# Shaping a nanobody against a prohead protease

A tryptophan on one of the target's strands is the landmark of this site, with other aromatic side chains along the strands and several acidic residues in the loops. The target is a prohead protease from unclassified Eubacteriales, possibly a single domain of it, and the binder is a nanobody.

Target: MNIKQIVNDTLSNDEQLTNLIGQNKIWFIKAPATENPFITFFIYDEYGKLYTDDIEEKTEYKVQVDIWSETDYTEIEERVVEVMENNNFTRASAQDFYEDDSNIYHKVLRYNYIKERGR

Starting nanobody: QVKLEESGGGSVQAGGSLRLSCAASGHIFYINSMGWFRQVPGKEREGVARILLVIDRTWYADSVRDRFTISQDNAKNTVYLQMNSLKLEDTAIYYCTLKLLVFDSSEKYYTVWGQGTQVTVSS

The two are predicted to dock like this:
Amino acid sequence: MNIKQIVNDTLSNDEQLTNLIGQNKIWFIKAPATENPFITFFIYDEYGKLYTDDIEEKTEYKVQVDIWSETDYTEIEERVVEVMENNNFTRASAQDFYEDDSNIYHKVLRYNYIKERGR
Amino acid sequence: QVKLEESGGGSVQAGGSLRLSCAASGHIFYINSMGWFRQVPGKEREGVARILLVIDRTWYADSVRDRFTISQDNAKNTVYLQMNSLKLEDTAIYYCTLKLLVFDSSEKYYTVWGQGTQVTVSS
Repeated sequence: MNIKQIVNDTLSNDEQLTNLIGQNKIWFIKAPATENPFITFFIYDEYGKLYTDDIEEKTEYKVQVDIWSETDYTEIEERVVEVMENNNFTRASAQDFYEDDSNIYHKVLRYNYIKERGR
Repeated sequence: QVKLEESGGGSVQAGGSLRLSCAASGHIFYINSMGWFRQVPGKEREGVARILLVIDRTWYADSVRDRFTISQDNAKNTVYLQMNSLKLEDTAIYYCTLKLLVFDSSEKYYTVWGQGTQVTVSS
């Protein structure tokens, strides 16, 4: 299973999260026209973590998860953090942004994930 | 090392139209927004239009609202500014801009600027 599918399944299969934001609210890279709140995600880096005999055995991925909301997103953030950490994602950073021009909150959560080759 | 390539500027009579293009290339792992500023010599740069790429949400300065339209082509990392009903006051150097998020800093954003393209509106 590739990293895109792993992130998508991790978030989309959590019933508590989908109860908070609704169905079809988690999108890779770009969201379609949809009512907020919603989540986007993407992979912003990958590199070899462990090699044996010049074969890459583990790959580290750097993943960004974005929460988009015009209103309070505290419960959504808390659930995303719990879901990601319970599924072997390690938090690298978390930061709030507000887009004045668009009048929307943008919470950015960054995670590291180590994937073993062929798994 | 992000690069912005602007095109589409030039001269037009008042009431005419021009379309600006701006393509982003280089090592970027996610662009927050793209847009245009403009500058009349001797004045400060002013924002014209911006698009928040992930959610396709647009913003326009009051002076251009309903005359200018910003749009994106994700496949090409390119944004367009359609400028209609151009006025003499729209004459300026137009700069494409790109904003990246900056983490763990009070600055929050890093802006990359294009070289600028002249738009001249004549009567």

Every structure here is computed, and every verdict on binding comes from a prediction about the interface, not a measurement. Numbering runs sequentially along each chain and follows no antibody scheme. Each round makes replacements in the binder and compares the result with the working design, the best so far.

## 1. Positions 102 and 103

Val102 to His with Phe103 to Glu has essentially no predicted effect on binding, so the starting nanobody remains the working design. In CDR3, residue 102 moves its backbone hydrogen bond from target Gln95 to Arg110. Phe103 lies against target Gln95, Phe97, Val108 and Arg110, whereas the glutamate meets Tyr44, bonds through its backbone to Arg110 and nears the like-charged Asp45. Gains and losses may cancel.

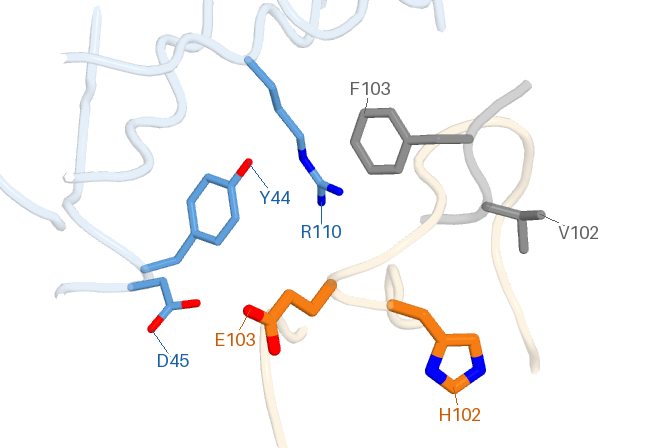
Phe103 to Glu and Val102 to His near target Tyr44, Asp45 and Arg110, with the old binder overlaid on the new pose (old side chains gray, new orange, target blue). Here and below, any dashes link polar atoms that lie close in one sampled model; the discussion ignores those that don't recur across predictions.

## 2. Positions 54, 57 and 102

When Val54 to Ile, Arg57 to Leu and Val102 to Gly are introduced, the modelled complex is weaker. The variant cannot be placed reliably. In the working design's CDR2, Val54 touches target Thr40 and Trp68, and Arg57 forms a salt bridge with target Glu70. Leucine cannot supply that charge, one plausible cost.

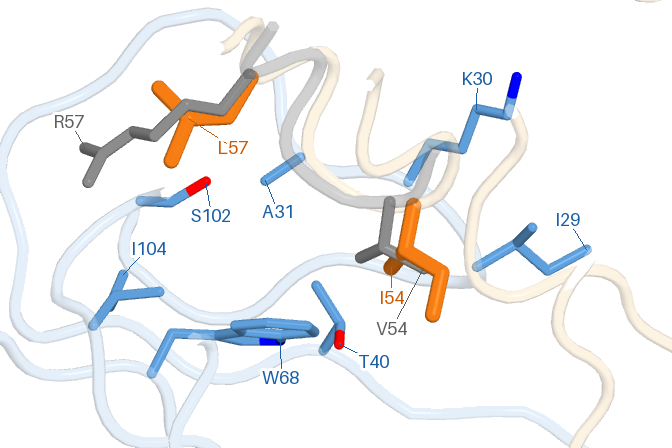
Val54 to Ile and Arg57 to Leu, with target Thr40, Trp68 and Ser102.

## 3. Positions 55 and 103

Consider Ile55 to Val with Phe103 to Met. Predicted affinity is lowered, and the binder's position becomes uncertain. Ile55 normally rests against target Phe38, Trp68 and Ile104, and Phe103 against target Phe97. Both replacements stay nonpolar, so that property alone seems insufficient.

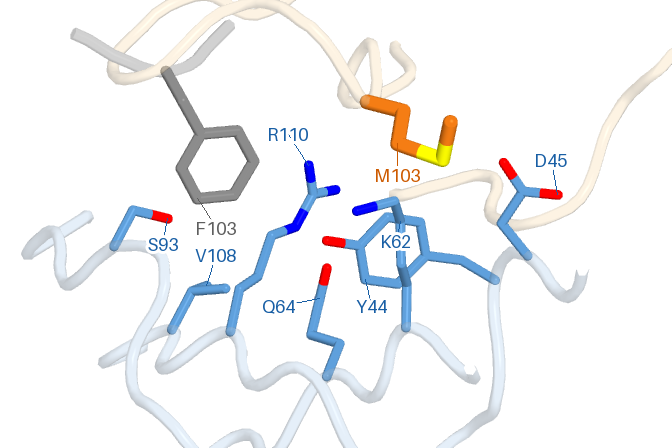
Phe103 to Met overlaid on the earlier pose, near target Tyr44, Val108 and Arg110.

## 4. Positions 29 and 52

With Phe29 to Leu and Leu52 to Val, binding drops sharply in the model. No dependable complex emerges. Phe29 in CDR1 only grazes target Phe42 and Tyr44, while Leu52 sits against target Trp68 and Glu99. The shorter valine may fail to reach them, though it is not tested alone.

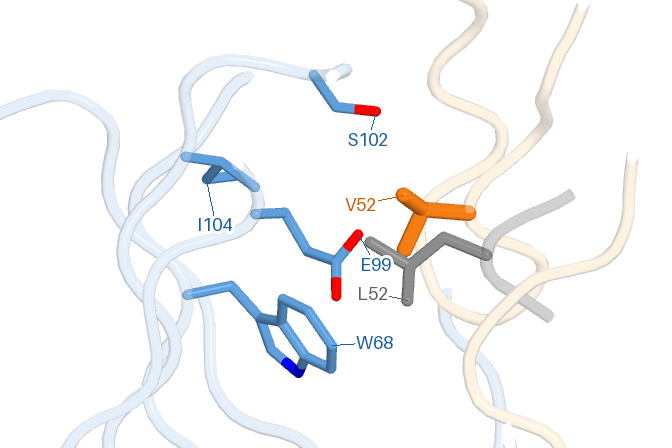
Leu52 to Val, with target Trp68, Glu99 and Ile104.

## 5. Positions 55 and 109

The predicted effect of Ile55 to His with Tyr109 to Met is unfavorable. His55 keeps target Phe38 and adds Glu35, but leaves Trp68 and Ile104. Met109 still meets target Phe97 but lacks the hydroxyl for tyrosine's hydrogen bond to target Glu99. Binder Phe103 also shifts toward target Phe42 and Tyr44, so the cause is hard to assign.

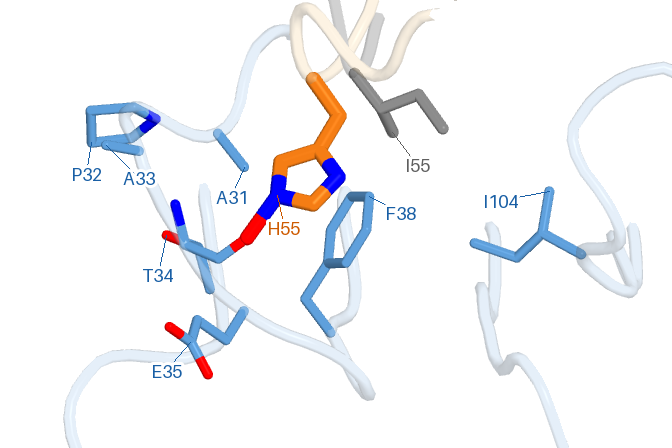
Ile55 to His, with target Glu35, Phe38 and Ile104.

## 6. Positions 30, 57 and 101

Once Tyr30 to Ile, Arg57 to Asn and Leu101 to Trp are made, the computed complex is much weaker. Its geometry is unresolved. Tyr30 originally contacts target Phe42, and Leu101 target Phe97. Tryptophan may crowd its neighbors, and the salt bridge to target Glu70 again loses its arginine.

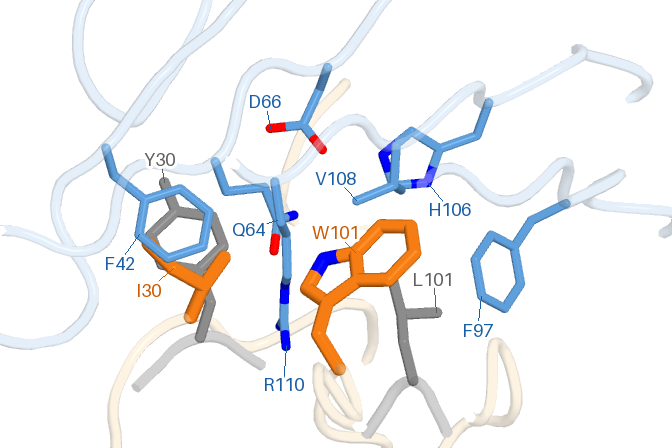
Leu101 to Trp and Tyr30 to Ile overlaid on the earlier pose, near target Phe42, Phe97 and His106.

## 7. Positions 32, 53 and 103

Take Asn32 to Lys, Leu53 to Glu and Phe103 to Leu. Expected affinity falls. Lys32 turns a hydrogen bond with target Glu99 into a salt bridge and bonds to target His106, while Glu53 leans against target Lys30. However, the binder shifts, and both Leu103 and Leu101 leave target Phe97, the former for Tyr44. The new charge pairing apparently does not repay the disruption.

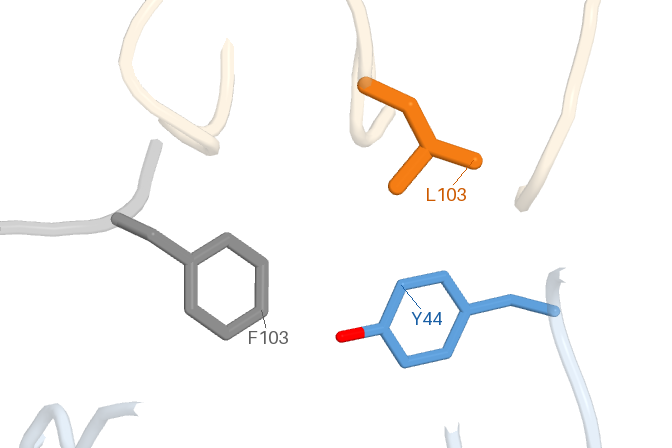
Phe103 to Leu beside target Tyr44, with the old binder overlaid on the new pose.

## 8. Positions 54 and 101

Val54 to Ala with Leu101 to Asp reduces modelled binding. There is no trustworthy structure to inspect. Alanine offers target Thr40 and Trp68 less surface, and aspartate brings a charge where leucine met target Phe97. Either could be costly.

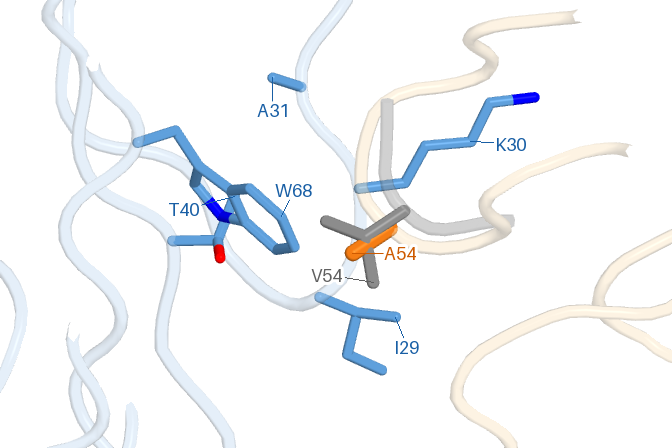
Val54 to Ala, with target Ala31, Thr40 and Trp68.

## 9. Positions 59 and 108

Trp59 to Arg with Lys108 to Arg is predicted to be strongly unfavorable. The variant finds no clear placement. Trp59 lies against target Asp101, while Lys108 touches target Phe97 and bonds to the backbone of target Asp96. Arginine might seem suited to these acidic surroundings, and the old contacts do not explain the size of the loss.

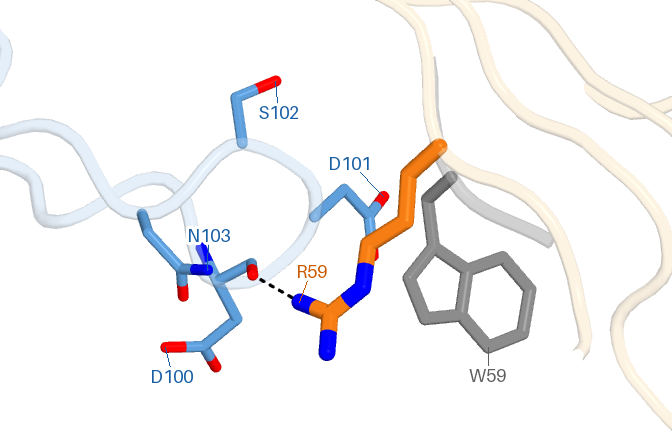
Trp59 to Arg, with target Asp100, Asp101 and Ser102.

## 10. Positions 101 and 103

When Leu101 to Asn and Phe103 to Ala are introduced, the predicted complex is far weaker. How the chains meet is left uncertain. Both original side chains cover target Phe97, so making one polar and trimming the other probably removes too much nonpolar contact at once.

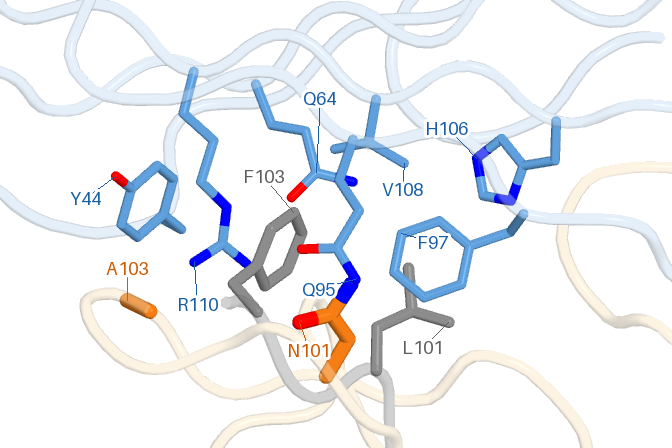
Phe103 to Ala and Leu101 to Asn overlaid on the earlier pose, near target Gln95, Phe97 and Val108.

## 11. Positions 53 and 55

Consider Leu53 to Glu with Ile55 to Leu. Computed affinity is greatly lowered, and no convincing arrangement appears. Leu53 only brushes target Lys30, and leucine matches the size of Ile55 beside target Phe38 and Trp68. These contacts give no clear explanation, although Glu53 has now appeared in two losing combinations.

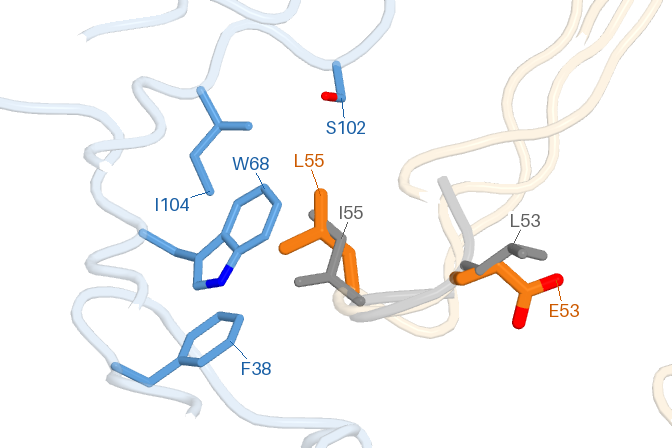
Ile55 to Leu and Leu53 to Glu, with target Phe38, Trp68 and Ile104.

## 12. Positions 54 and 102

With Val54 to Gln and Val102 to Gly, binding rises in the model, and this becomes the working design. Gln54 keeps valine's backbone pairing with target Ala31 and its contact with Trp68. Its amide adds hydrogen bonds to target Thr40, Asp66 and the Ile29 backbone. Gly102 moves its backbone bond from target Gln95 to Arg110, while binder Phe103 leaves target Phe97. Either replacement could drive the gain.

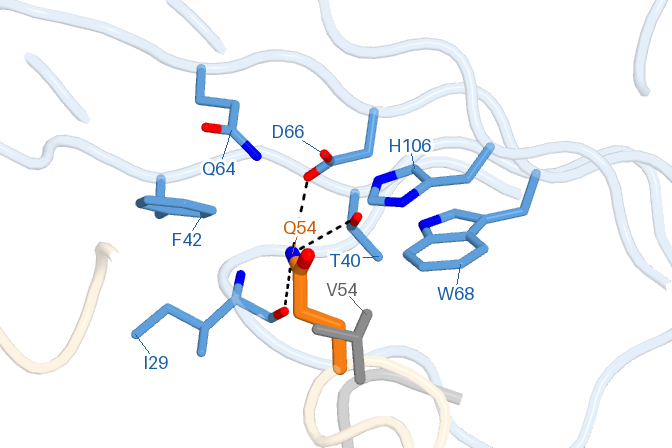
Val54 to Gln, with target Ile29, Thr40, Asp66 and Trp68.

## 13. Positions 31, 55 and 101

The predicted effect of Ile31 to Tyr, Ile55 to Ala and Leu101 to Pro is strongly favorable, and all three are carried forward. Residue 31 has no stable target contact before or after. Ala55 retains only target Phe38, and Pro101 preserves the contact with target Phe97. The binder repositions, letting its Asp56 form a salt bridge with target Lys30 and its Arg57 reach target Ala33. A smaller residue 55 may permit this seating, and proline may stiffen CDR3, but neither is isolated.

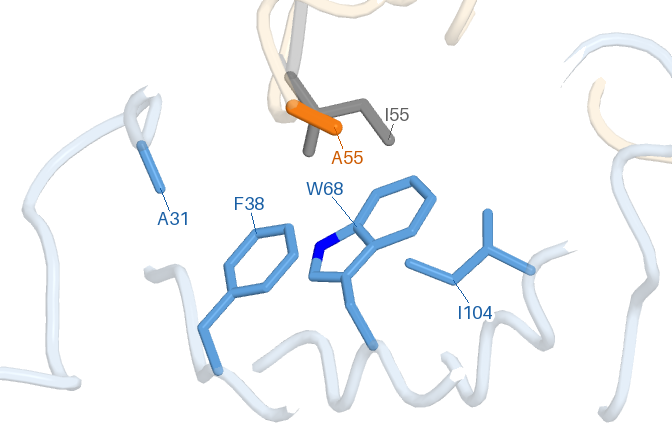
Ile55 to Ala, with target Ala31, Phe38, Trp68 and Ile104.

## 14. Positions 56, 104 and 105

When Asp56 to Gly, Asp104 to Tyr and Ser105 to Val are introduced, the modelled complex is much weaker, so the working design stands. The binder shifts, and none of the new residues holds a lasting contact. Gone are the salt bridge from Asp56 to target Lys30 and the hydrogen bonds from Ser105 to target Asp100 and Asp101. These probably matter more than the light touch of Asp104 on target Tyr98 and Asp100.

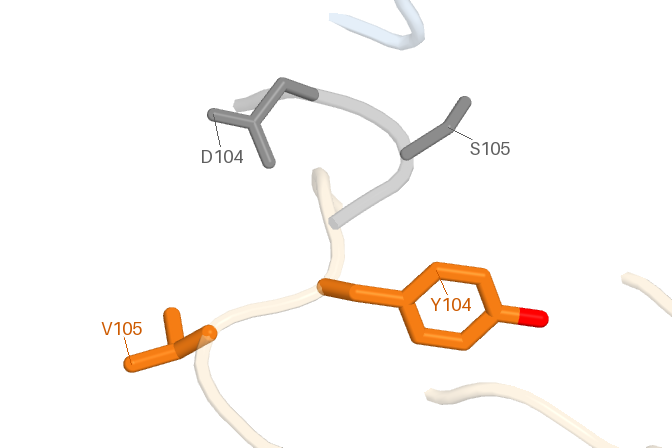
Ser105 to Val and Asp104 to Tyr, with the old binder overlaid on the new pose and no target residue close enough to draw.

## 15. Positions 29 and 105

Take Phe29 to Tyr with Ser105 to Thr. Predicted affinity is about unchanged, and neither is kept. Tyr29 stays against target Phe42 and exchanges Tyr44 for Ile29. Thr105 only skims target Asp100 and Asp101, and binder Gln54 loses its bonds to target Thr40 and Asp66. New contacts, including binder Pro101 with target His106, may compensate.

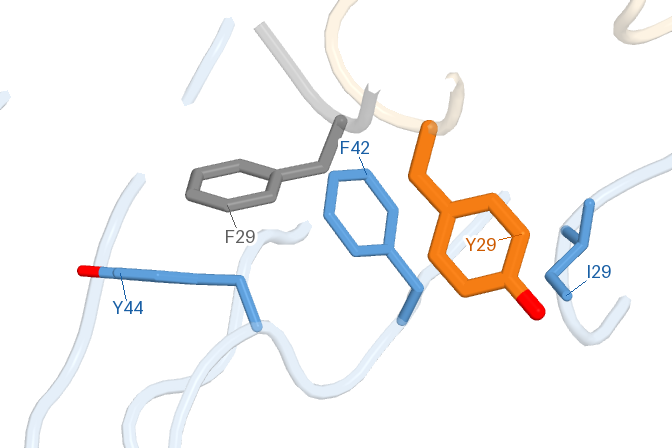
Phe29 to Tyr, with target Ile29, Phe42 and Tyr44.

## 16. Positions 29 and 54

With Phe29 to Lys and Gln54 to Val, computed binding improves, and both are kept. Lys29 leaves target Tyr44 but still touches Phe42, presumably through its hydrocarbon stem. The restored Val54 gives up glutamine's side-chain hydrogen bonds, keeps the backbone pairing with target Ala31, and nestles against target Phe38, Thr40 and Trp68. Those hydrogen bonds thus look dispensable here, though the two replacements share the result.

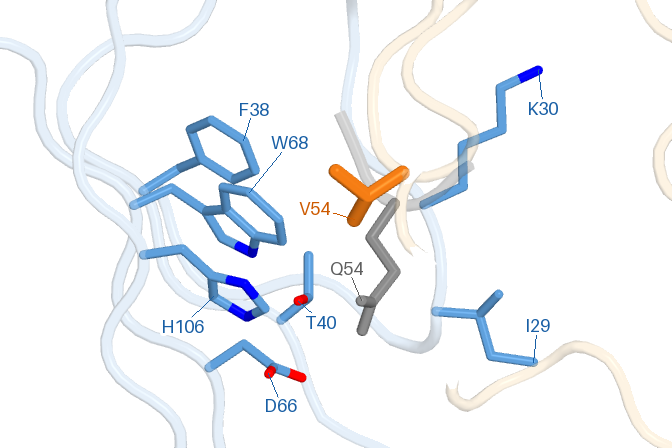
Gln54 to Val, with target Phe38, Thr40, Asp66 and Trp68.

## What the predictions favor

Round 16 yields the best design, with a confidently modelled interface and far better predicted binding than the start. It carries Lys29, Tyr31, Ala55, Pro101 and Gly102.

Final nanobody: QVKLEESGGGSVQAGGSLRLSCAASGHIKYYNSMGWFRQVPGKEREGVARILLVADRTWYADSVRDRFTISQDNAKNTVYLQMNSLKLEDTAIYYCTLKLPGFDSSEKYYTVWGQGTQVTVSS

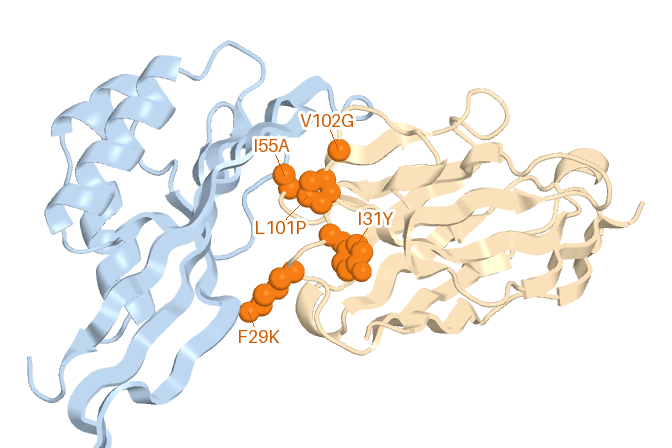
The final complex, with the target pale blue, the binder pale orange and the side chains that differ from the start as orange spheres.

On the strands, the predictions favor compact nonpolar side chains: binder Leu52 and Val54 against target Trp68, and Ala55 against target Phe38. Target Phe97 is covered by binder Pro101 and Phe103, while Gly102 between them pairs its backbone with target Tyr98. Binder position 29 need not be aromatic to meet target Phe42.

Around these, the predictions favor complementary charges and hydrogen bonds. Binder Arg50, Arg57 and Lys99 pair with target Asp101, Glu70 and Glu99, respectively, and binder Asp56 with target Lys30. Binder Asn32 bonds to target Glu99 and His106, and binder Ser105 to target Asp100 and Asp101.

Since every replacement came with others, the cautions are provisional. In the binder, avoid shortening Leu52, placing glutamate at 53, removing the charges at 56 and 57, replacing Trp59, or putting a polar or very bulky side chain at 101.